Antibody Fv substitutions against CheY

The binder covered a mostly helical surface of CheY from Cyanophyceae, where an aromatic patch lay beside a run of charged side chains. All structures and binding effects here were model predictions, and experiments might show otherwise.

Target: MANILVVDDSSLYLELARQALVDHGHQVELANNGQEALQSVANKKPDLILLDIVMPEMNGYDVLRSLKKSAENATIPVILCSTKGEDFDKYWGLKQGANAYLTKPYEPTELLLLVQEQLTAARNS

Starting Fv: VH: EVQLVESGGGLVQPGGSLRLSCAASGFTIIDYDTNWVRQAPGKGLEWVSWIADNVDLTYYADSVKGRFTISRDNAKNSLSLQMNSLRDEDTAVYYCARLEFGATDAYYDVWGQGTTVTVSS VL: DIQMTQSPSSVSASVGDRVTITCRASQGISDDVAWYQQKPGKAPKFLIYAASNLASGVPSRFSGSGSGTDFTLTISSLQPEDFATYYCLQTYKESFTFGGGTKVEIK

Computed backbone of the complex, before any changes:
């Protein structure tokens, strides 16, 4: 259905997200750090990115900023993912240009719902 | 024409309380994020607190968390900073500042003139 | 928190001199730096956003540069009205922090 890039330095969350998204008919690319994520976008532009915030060296906000400064990639919907779930944390993420925020731990059904919402929103804009 | 004007500063003893106000003119306060920023005598600038636009989400520097409360009064087009359990180190000029967002950055584009708080026994 | 280390703490210069002020961030902060000018007894005045973009009405003798950890504010030909203290501000994280300031004194 869509090409989704999942970015997370946790192999647990990479596999959790990959399994849920593939089982729902999506194609999934994985990256385990910010540099790999940007390279993956350059090789094949995804329809959506699930992006973990806390990663060593190049964190999710660094990746998000790099995407938003590229005219080609600025419109790719980004769901931020983090254990920080306070309302201001989510507010800050959206102000940084993310389209949605998913708090860890999450259920696969929460991920799938949010992914569908963001893919639908991107097609309608 | 766009202005912020602080008021309510004064002399207070340690452990006391004070309420600052910041009146906006030329724009609607609920449409913008607003911060309080302070400057101790002879020192640099320090961010204190944040209230988000059109929602009542707030954020505080660790040095004031639990003692200060930022709030907004939309009818008066103003915001307030309630300061409790004041300490000597809270002595400063207090500015309110309007926050703007660029593509990936933020900046304060409008500042008030400041109001002075002195905490002294 | 991100620390912003500003240098020098003060500089004494003549009208017409080129003045360079630096800020160094304790981690990479992209270009999320703003610069402010503050004259004695006055509120800060907005000069530069996103490291290098001049605010409206700011004279072209002011310029900013940098990305990552190292940022500069340059005054290409110092004027008497530029006597002030200058502050950098990082907005990369929601816990905003200012540099310690650089006082520019006219000889």
């Amino acid at each position: 259905m869509a090409n989704i890039l999942v970015v997370d330095d946790s192999s647990l969350y990479l596999e959790l997200a990959r399994q849920a998204l593939v089982d729902h008919g999506h194609q999934v690319e994985l990256a385990n750090n910010g540099q790999e994520a940007l390279q993956s976008v350059a090789n094949k532009k995804p329809d959506l990115i699930l992006l973990d915030i806390v990663m060593p060296e190049m964190n999710g906000y660094d990746v998000l900023r790099s995407l938003k400064k590229s005219a080609e990639n600025a419109t790719i919907p980004v769901i931020l993912c983090s254990t920080k779930g306070e309302d201001f944390d989510k507010y800050w993420g959206l102000k940084q240009g993310a389209n949605a925020y998913l708090t860890k731990p999450y259920e696969p059904t929460e991920l799938l719902l949010l992914v569908q919402e963001q893919l639908t929103a991107a097609r309608n804009s | 024409e766009v202005q912020l004007v602080e008021s309510g500063g004064g002399l207070v003893q340690p452990g006391g309380s004070l309420r600052l106000s910041c009146a906006a003119s030329g724009f609607t306060i609920i449409d913008y994020d607003t911060n309080w920023v302070r400057q101790a005598p002879g020192k640099g600038l320090e961010w204190v607190s944040w209230i988000a636009d059109n929602v009542d989400l707030t954020y505080y520097a660790d040095s004031v968390k639990g003692r200060f409360t930022i709030s907004r009064d939309n009818a008066k087009n103003s915001l307030s900073l309630q300061m409790n359990s004041l300490r000597d180190e809270d002595t400063a000029v207090y500015y309110c500042a309007r926050l703007e967002f660029g593509a990936t950055d933020a900046y304060y584009d409008v500042w008030g003139q400041g109001t002075t708080v002195t905490v002294s026994s | 928190d991100i620390q912003m280390t500003q240098s020098p703490s003060s500089v004494s210069a003549s009208v017409g001199d080129r003045v360079t002020i630096t800020c160094r961030a304790s981690q990479g902060i992209s270009d999320d730096v703003a610069w402010y000018q503050q004259k004695p007894g006055k509120a800060p005045k907005f000069l530069i956003y996103a490291a290098s973009n001049l605010a409206s009405g700011v004279p072209s003798r002011f310029s900013g540069s940098g990305s990552g950890t190292d940022f500069t504010l340059t005054i290409s030909s110092l004027q008497p009205e530029d006597f002030a203290t200058y502050y950098c501000l990082q907005t990369y994280k929601e816990s905003f922090t200012f540099g310690g300031g650089t006082k520019v004194e006219i000889k």

Numbering runs sequentially along each chain, not by an antibody scheme. Each step modified the template, meaning the best design so far.

1. Proline and asparagine in place of heavy-chain Leu57 and Thr58, with glutamate and arginine in place of light-chain Thr91 and Tyr92, left a much weaker predicted binder. Tyr92 had hydrogen-bonded to target Asn59 and Asp62, and Leu57 had rested against target Asp87 and Tyr91. The variant could not be placed reliably, so repulsion between the arginine and target Arg65 was only a possible cause.

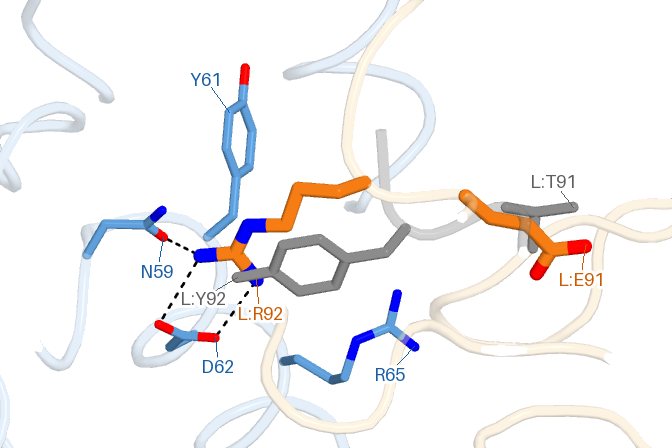
Arginine in place of light-chain Tyr92 and glutamate in place of Thr91 near target Asp62 and Arg65, with old side chains gray, new ones orange and target residues blue. Each close-up shows one of several predicted models, with close polar atoms joined by dashes; the description keeps to bonds found in a majority of the models.

2. Once the light chain carried glutamates in place of Ser30 and Asp31, tyrosine in place of Asp32 and glutamine in place of Tyr92, modelled binding was far looser. Glu30 sat near the like-charged target Asp62, while Tyr92's hydrogen bonds and Asp32's salt bridge to target Arg65 disappeared. Any of these could have contributed.

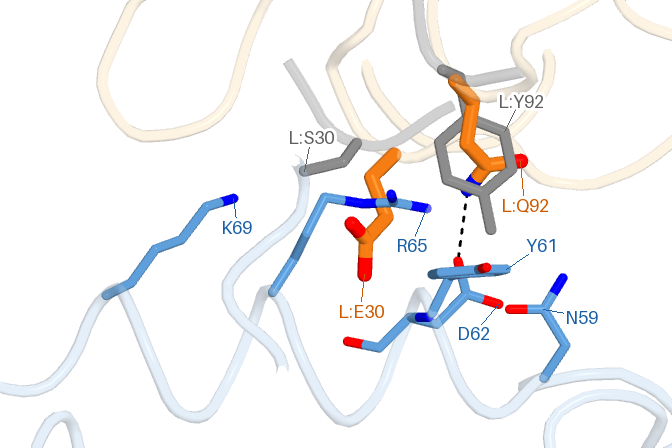
Glutamine in place of light-chain Tyr92 and glutamate in place of Ser30, near target Asn59, Asp62 and Arg65.

3. Isoleucine and aspartate in place of heavy-chain Trp50 and Phe101: predicted binding sharply down against the template. Trp50 had lain against target Phe88 and Trp92, and Phe101 against target Lys95. No dependable pose emerged, but losing two rings plausibly removed important packing surface.

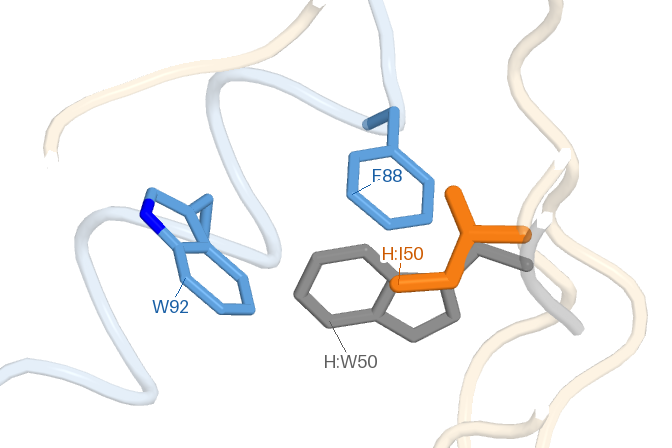
Isoleucine in place of heavy-chain Trp50, near target Phe88 and Trp92.

4. When the binder took on tyrosine, proline and asparagine in place of heavy-chain Asp53, Val55 and Phe101, plus leucine in place of light-chain Glu94, its predicted engagement was severely impaired. Asp53 and Glu94 had formed salt bridges with target Lys95 and Lys84, respectively. The new complex was too uncertain to reveal a cause.

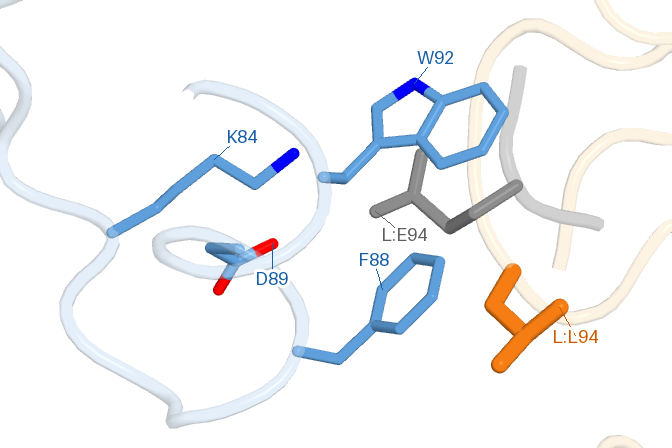
Leucine in place of light-chain Glu94, near target Lys84, Phe88 and Trp92.

5. Per the model, valine and tryptophan in place of heavy-chain Leu57 and Phe101 probably raised affinity, and this variant became the template. Position 57 traded contact with target Tyr91 for Phe88, while heavy-chain Val55 settled against that tyrosine. Trp101 reached target Trp92 as well as Lys95. Fuller coverage of the aromatic patch may have helped.

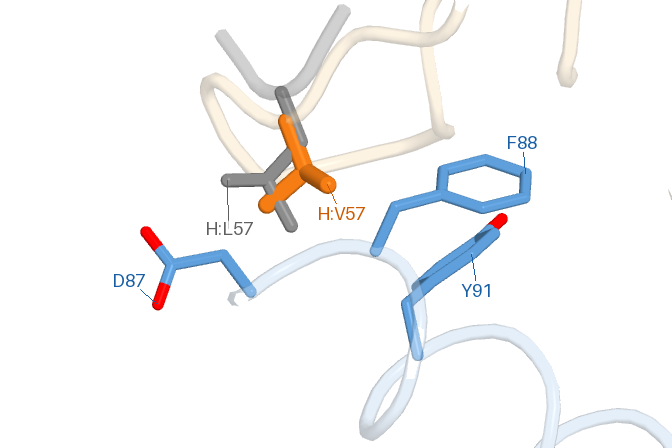
Valine in place of heavy-chain Leu57, near target Asp87, Phe88 and Tyr91.

6. Adding leucine and methionine in place of heavy-chain Ala52 and Val55 made computed binding much weaker. Leu52 touched target Phe88 as well as Tyr91, but Met55 lost valine's hold on that tyrosine. The longer side chains may have fitted poorly there.

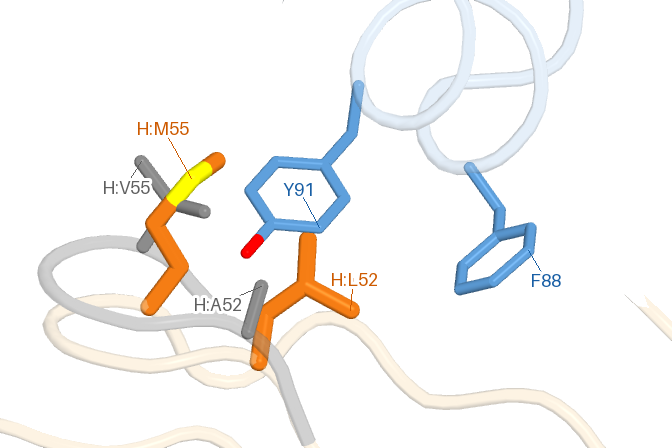
Leucine and methionine in place of heavy-chain Ala52 and Val55, near target Phe88 and Tyr91.

7. Serines in place of light-chain Asp31 and Phe96 left a far weaker binder in the model. The salt bridge to target Lys69 and the contact with target Trp92 both vanished. Small, neutral serine apparently could replace neither the charge nor the ring.

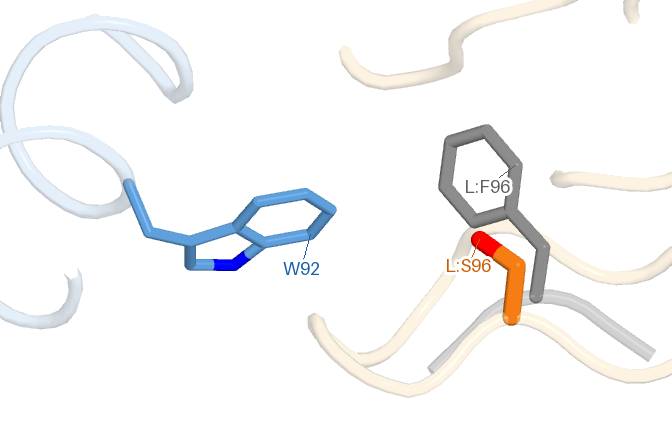
Serine in place of light-chain Phe96, near target Trp92.

8. Once methionine and glutamine stood in place of light-chain Ser30 and Asp32, the design was predicted to bind more tightly and became the template. Met30 exchanged serine's hydrogen bond to target Lys69 for packing against target Asp62 and Arg65. Gln32 lay against that arginine without the former salt bridge. Covering these charged side chains may have been worth more than exposed polar bonds, for which water competes.

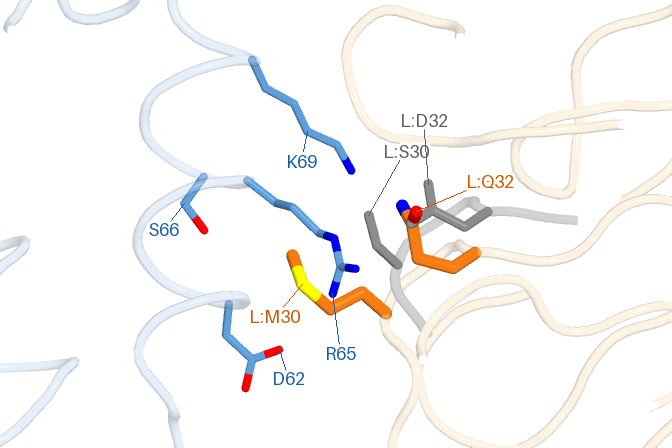
Methionine and glutamine in place of light-chain Ser30 and Asp32, near target Asp62, Arg65 and Lys69.

9. Leucines in place of heavy-chain Ala52 and light-chain Lys93: computed binding down against the template. Position 93 only grazed target Trp92 either way. Leu52 again reached target Phe88, but heavy-chain Asp33 and Asp53 each lost a hydrogen bond to target Tyr91, suggesting that its bulk disturbed its neighbours.

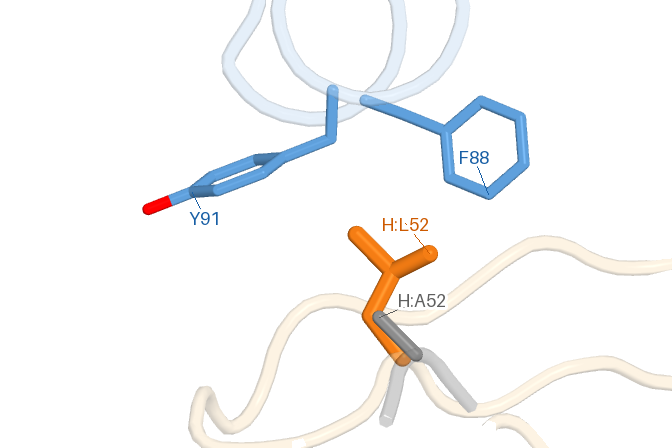
Leucine in place of heavy-chain Ala52, near target Phe88 and Tyr91.

10. When the binder took on glycine and valine in place of heavy-chain Asp33 and Tyr59, plus phenylalanines in place of light-chain Met30 and Tyr92, modelled engagement was greatly impaired. Gly33 gave up target Tyr91, and Phe92 lacked the hydroxyl for bonding to target Asn59 and Asp62. New heavy-chain contacts with target Tyr91 apparently did not compensate.

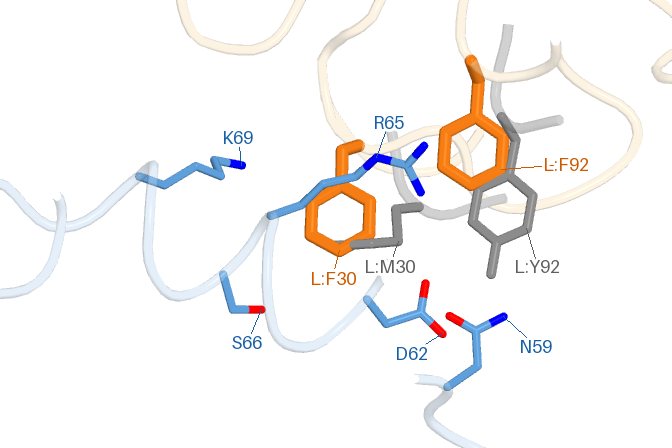
Phenylalanines in place of light-chain Tyr92 and Met30, near target Asn59, Asp62 and Arg65.

11. Per the model, glutamate and leucine in place of heavy-chain Tyr59 and Trp101, with glutamate and isoleucine in place of light-chain Asp31 and Glu94, probably lowered affinity. All four positions kept their packing or salt-bridge partners, so the contacts did not explain the decline.

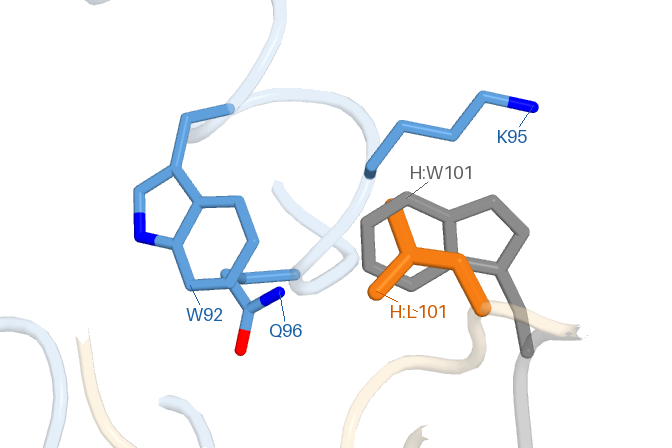
Leucine in place of heavy-chain Trp101, near target Trp92 and Lys95.

12. Adding glycine and valine in place of heavy-chain Asp53 and Ala103, with aspartate and tyrosine in place of light-chain Lys93 and Glu94, made predicted binding tighter, and all four entered the template. Glu94 had sat near the like-charged target Asp89. Tyr94 hydrogen-bonded to it while still covering target Phe88 and Trp92, and Val103 packed against target Lys68. These gains seemingly outweighed losing Asp53's bonds to target Tyr91 and Lys95.

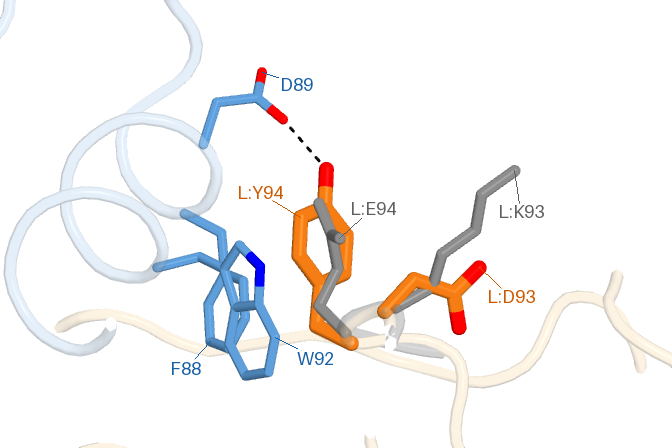
Tyrosine and aspartate in place of light-chain Glu94 and Lys93, near target Phe88, Asp89 and Trp92.

13. Leucine and alanine in place of heavy-chain Trp101 and Val103, with phenylalanine and serine in place of light-chain Tyr92 and Asp93, left a weaker predicted binder. Phe92 kept its packing but lost the hydrogen bonds to target Asn59 and Asp62, and position 103 shifted from target Lys68 to Gln96. Either change, or the smaller Leu101, could have mattered.

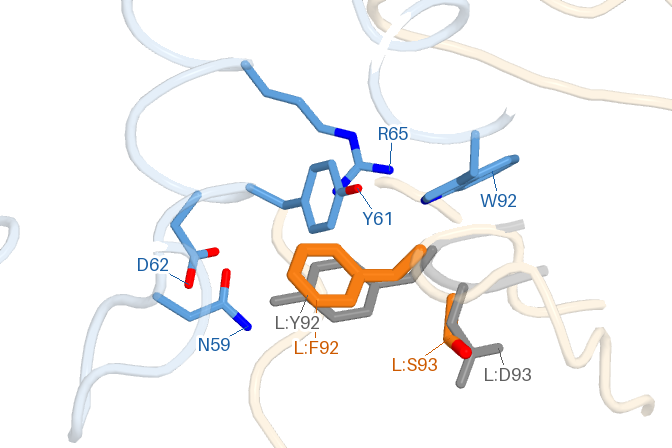
Phenylalanine and serine in place of light-chain Tyr92 and Asp93, near target Asn59, Asp62 and Trp92.

14. Once asparagine and arginine stood in place of heavy-chain Val57 and Thr104, modelled binding was looser. Asn57 lost contact with target Asp87, and Arg104 took over target Lys68 from heavy-chain Val103. A positive charge among target Arg65, Lys68 and Lys69 was plausibly unfavorable.

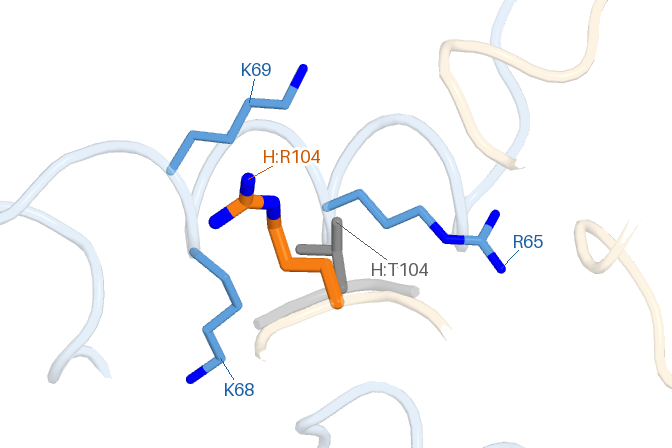
Arginine in place of heavy-chain Thr104, near target Arg65, Lys68 and Lys69.

15. Glycine, leucine and phenylalanine in place of heavy-chain Asn54, Val57 and Trp101, with serine in place of light-chain Met30: predicted binding roughly flat against the template, which was kept. Position 54 had scarcely touched the target. Phe101 retained target Trp92 and Lys95, and Leu57 added target Tyr91, perhaps offsetting the lost methionine packing. Three earlier substitutions thus appeared dispensable in this combination.

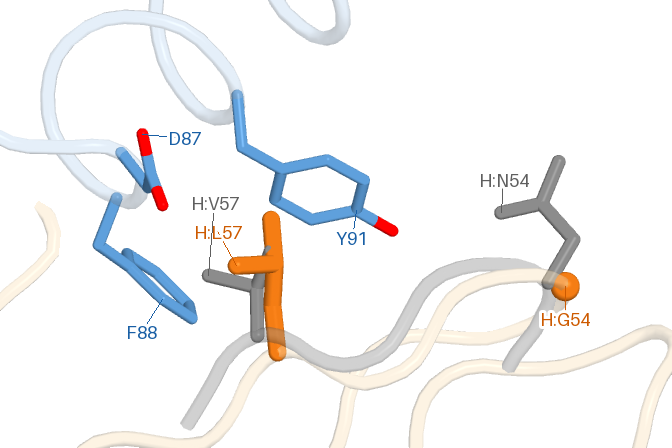
Leucine and glycine in place of heavy-chain Val57 and Asn54, near target Asp87, Phe88 and Tyr91.

The best design combined steps 5, 8 and 12 and was predicted to bind far better than the starting Fv, with a confidently modelled interface.

Final Fv: VH: EVQLVESGGGLVQPGGSLRLSCAASGFTIIDYDTNWVRQAPGKGLEWVSWIAGNVDVTYYADSVKGRFTISRDNAKNSLSLQMNSLRDEDTAVYYCARLEWGVTDAYYDVWGQGTTVTVSS VL: DIQMTQSPSSVSASVGDRVTITCRASQGIMDQVAWYQQKPGKAPKFLIYAASNLASGVPSRFSGSGSGTDFTLTISSLQPEDFATYYCLQTYDYSFTFGGGTKVEIK

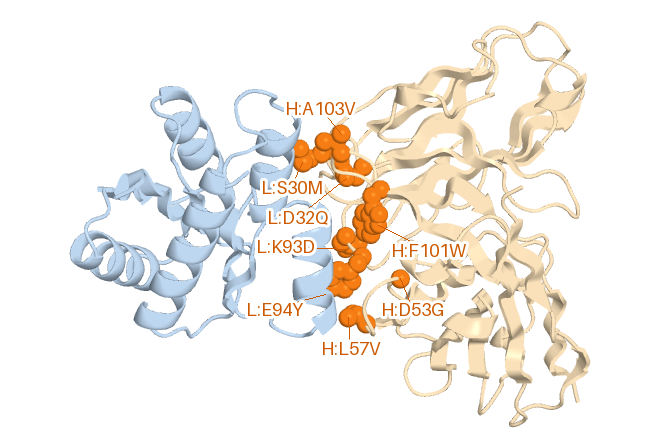
The final complex, with the target pale blue, the binder pale orange and side chains that differ from the start as orange spheres.

Because substitutions came in groups, individual preferences remained inferences. Over target Phe88 and Trp92, the predictions favored aromatic rings: heavy-chain Trp50, Tyr59 and either tryptophan or phenylalanine at 101, plus light-chain Tyr94 and Phe96. Around target Tyr91, they favored hydrogen-bonding heavy-chain Asp33, compact Ala52 and Val55, and valine or leucine at 57. On the charged helix, they favored light-chain Tyr92 with its hydroxyl, light-chain Asp31 opposite target Lys69, and neutral packing from light-chain Gln32 and heavy-chain Val103 and Thr104. They disfavored bulk at heavy-chain 52, loss of the central rings, acids beside target Asp62 or Asp89, and arginine beside target Arg65.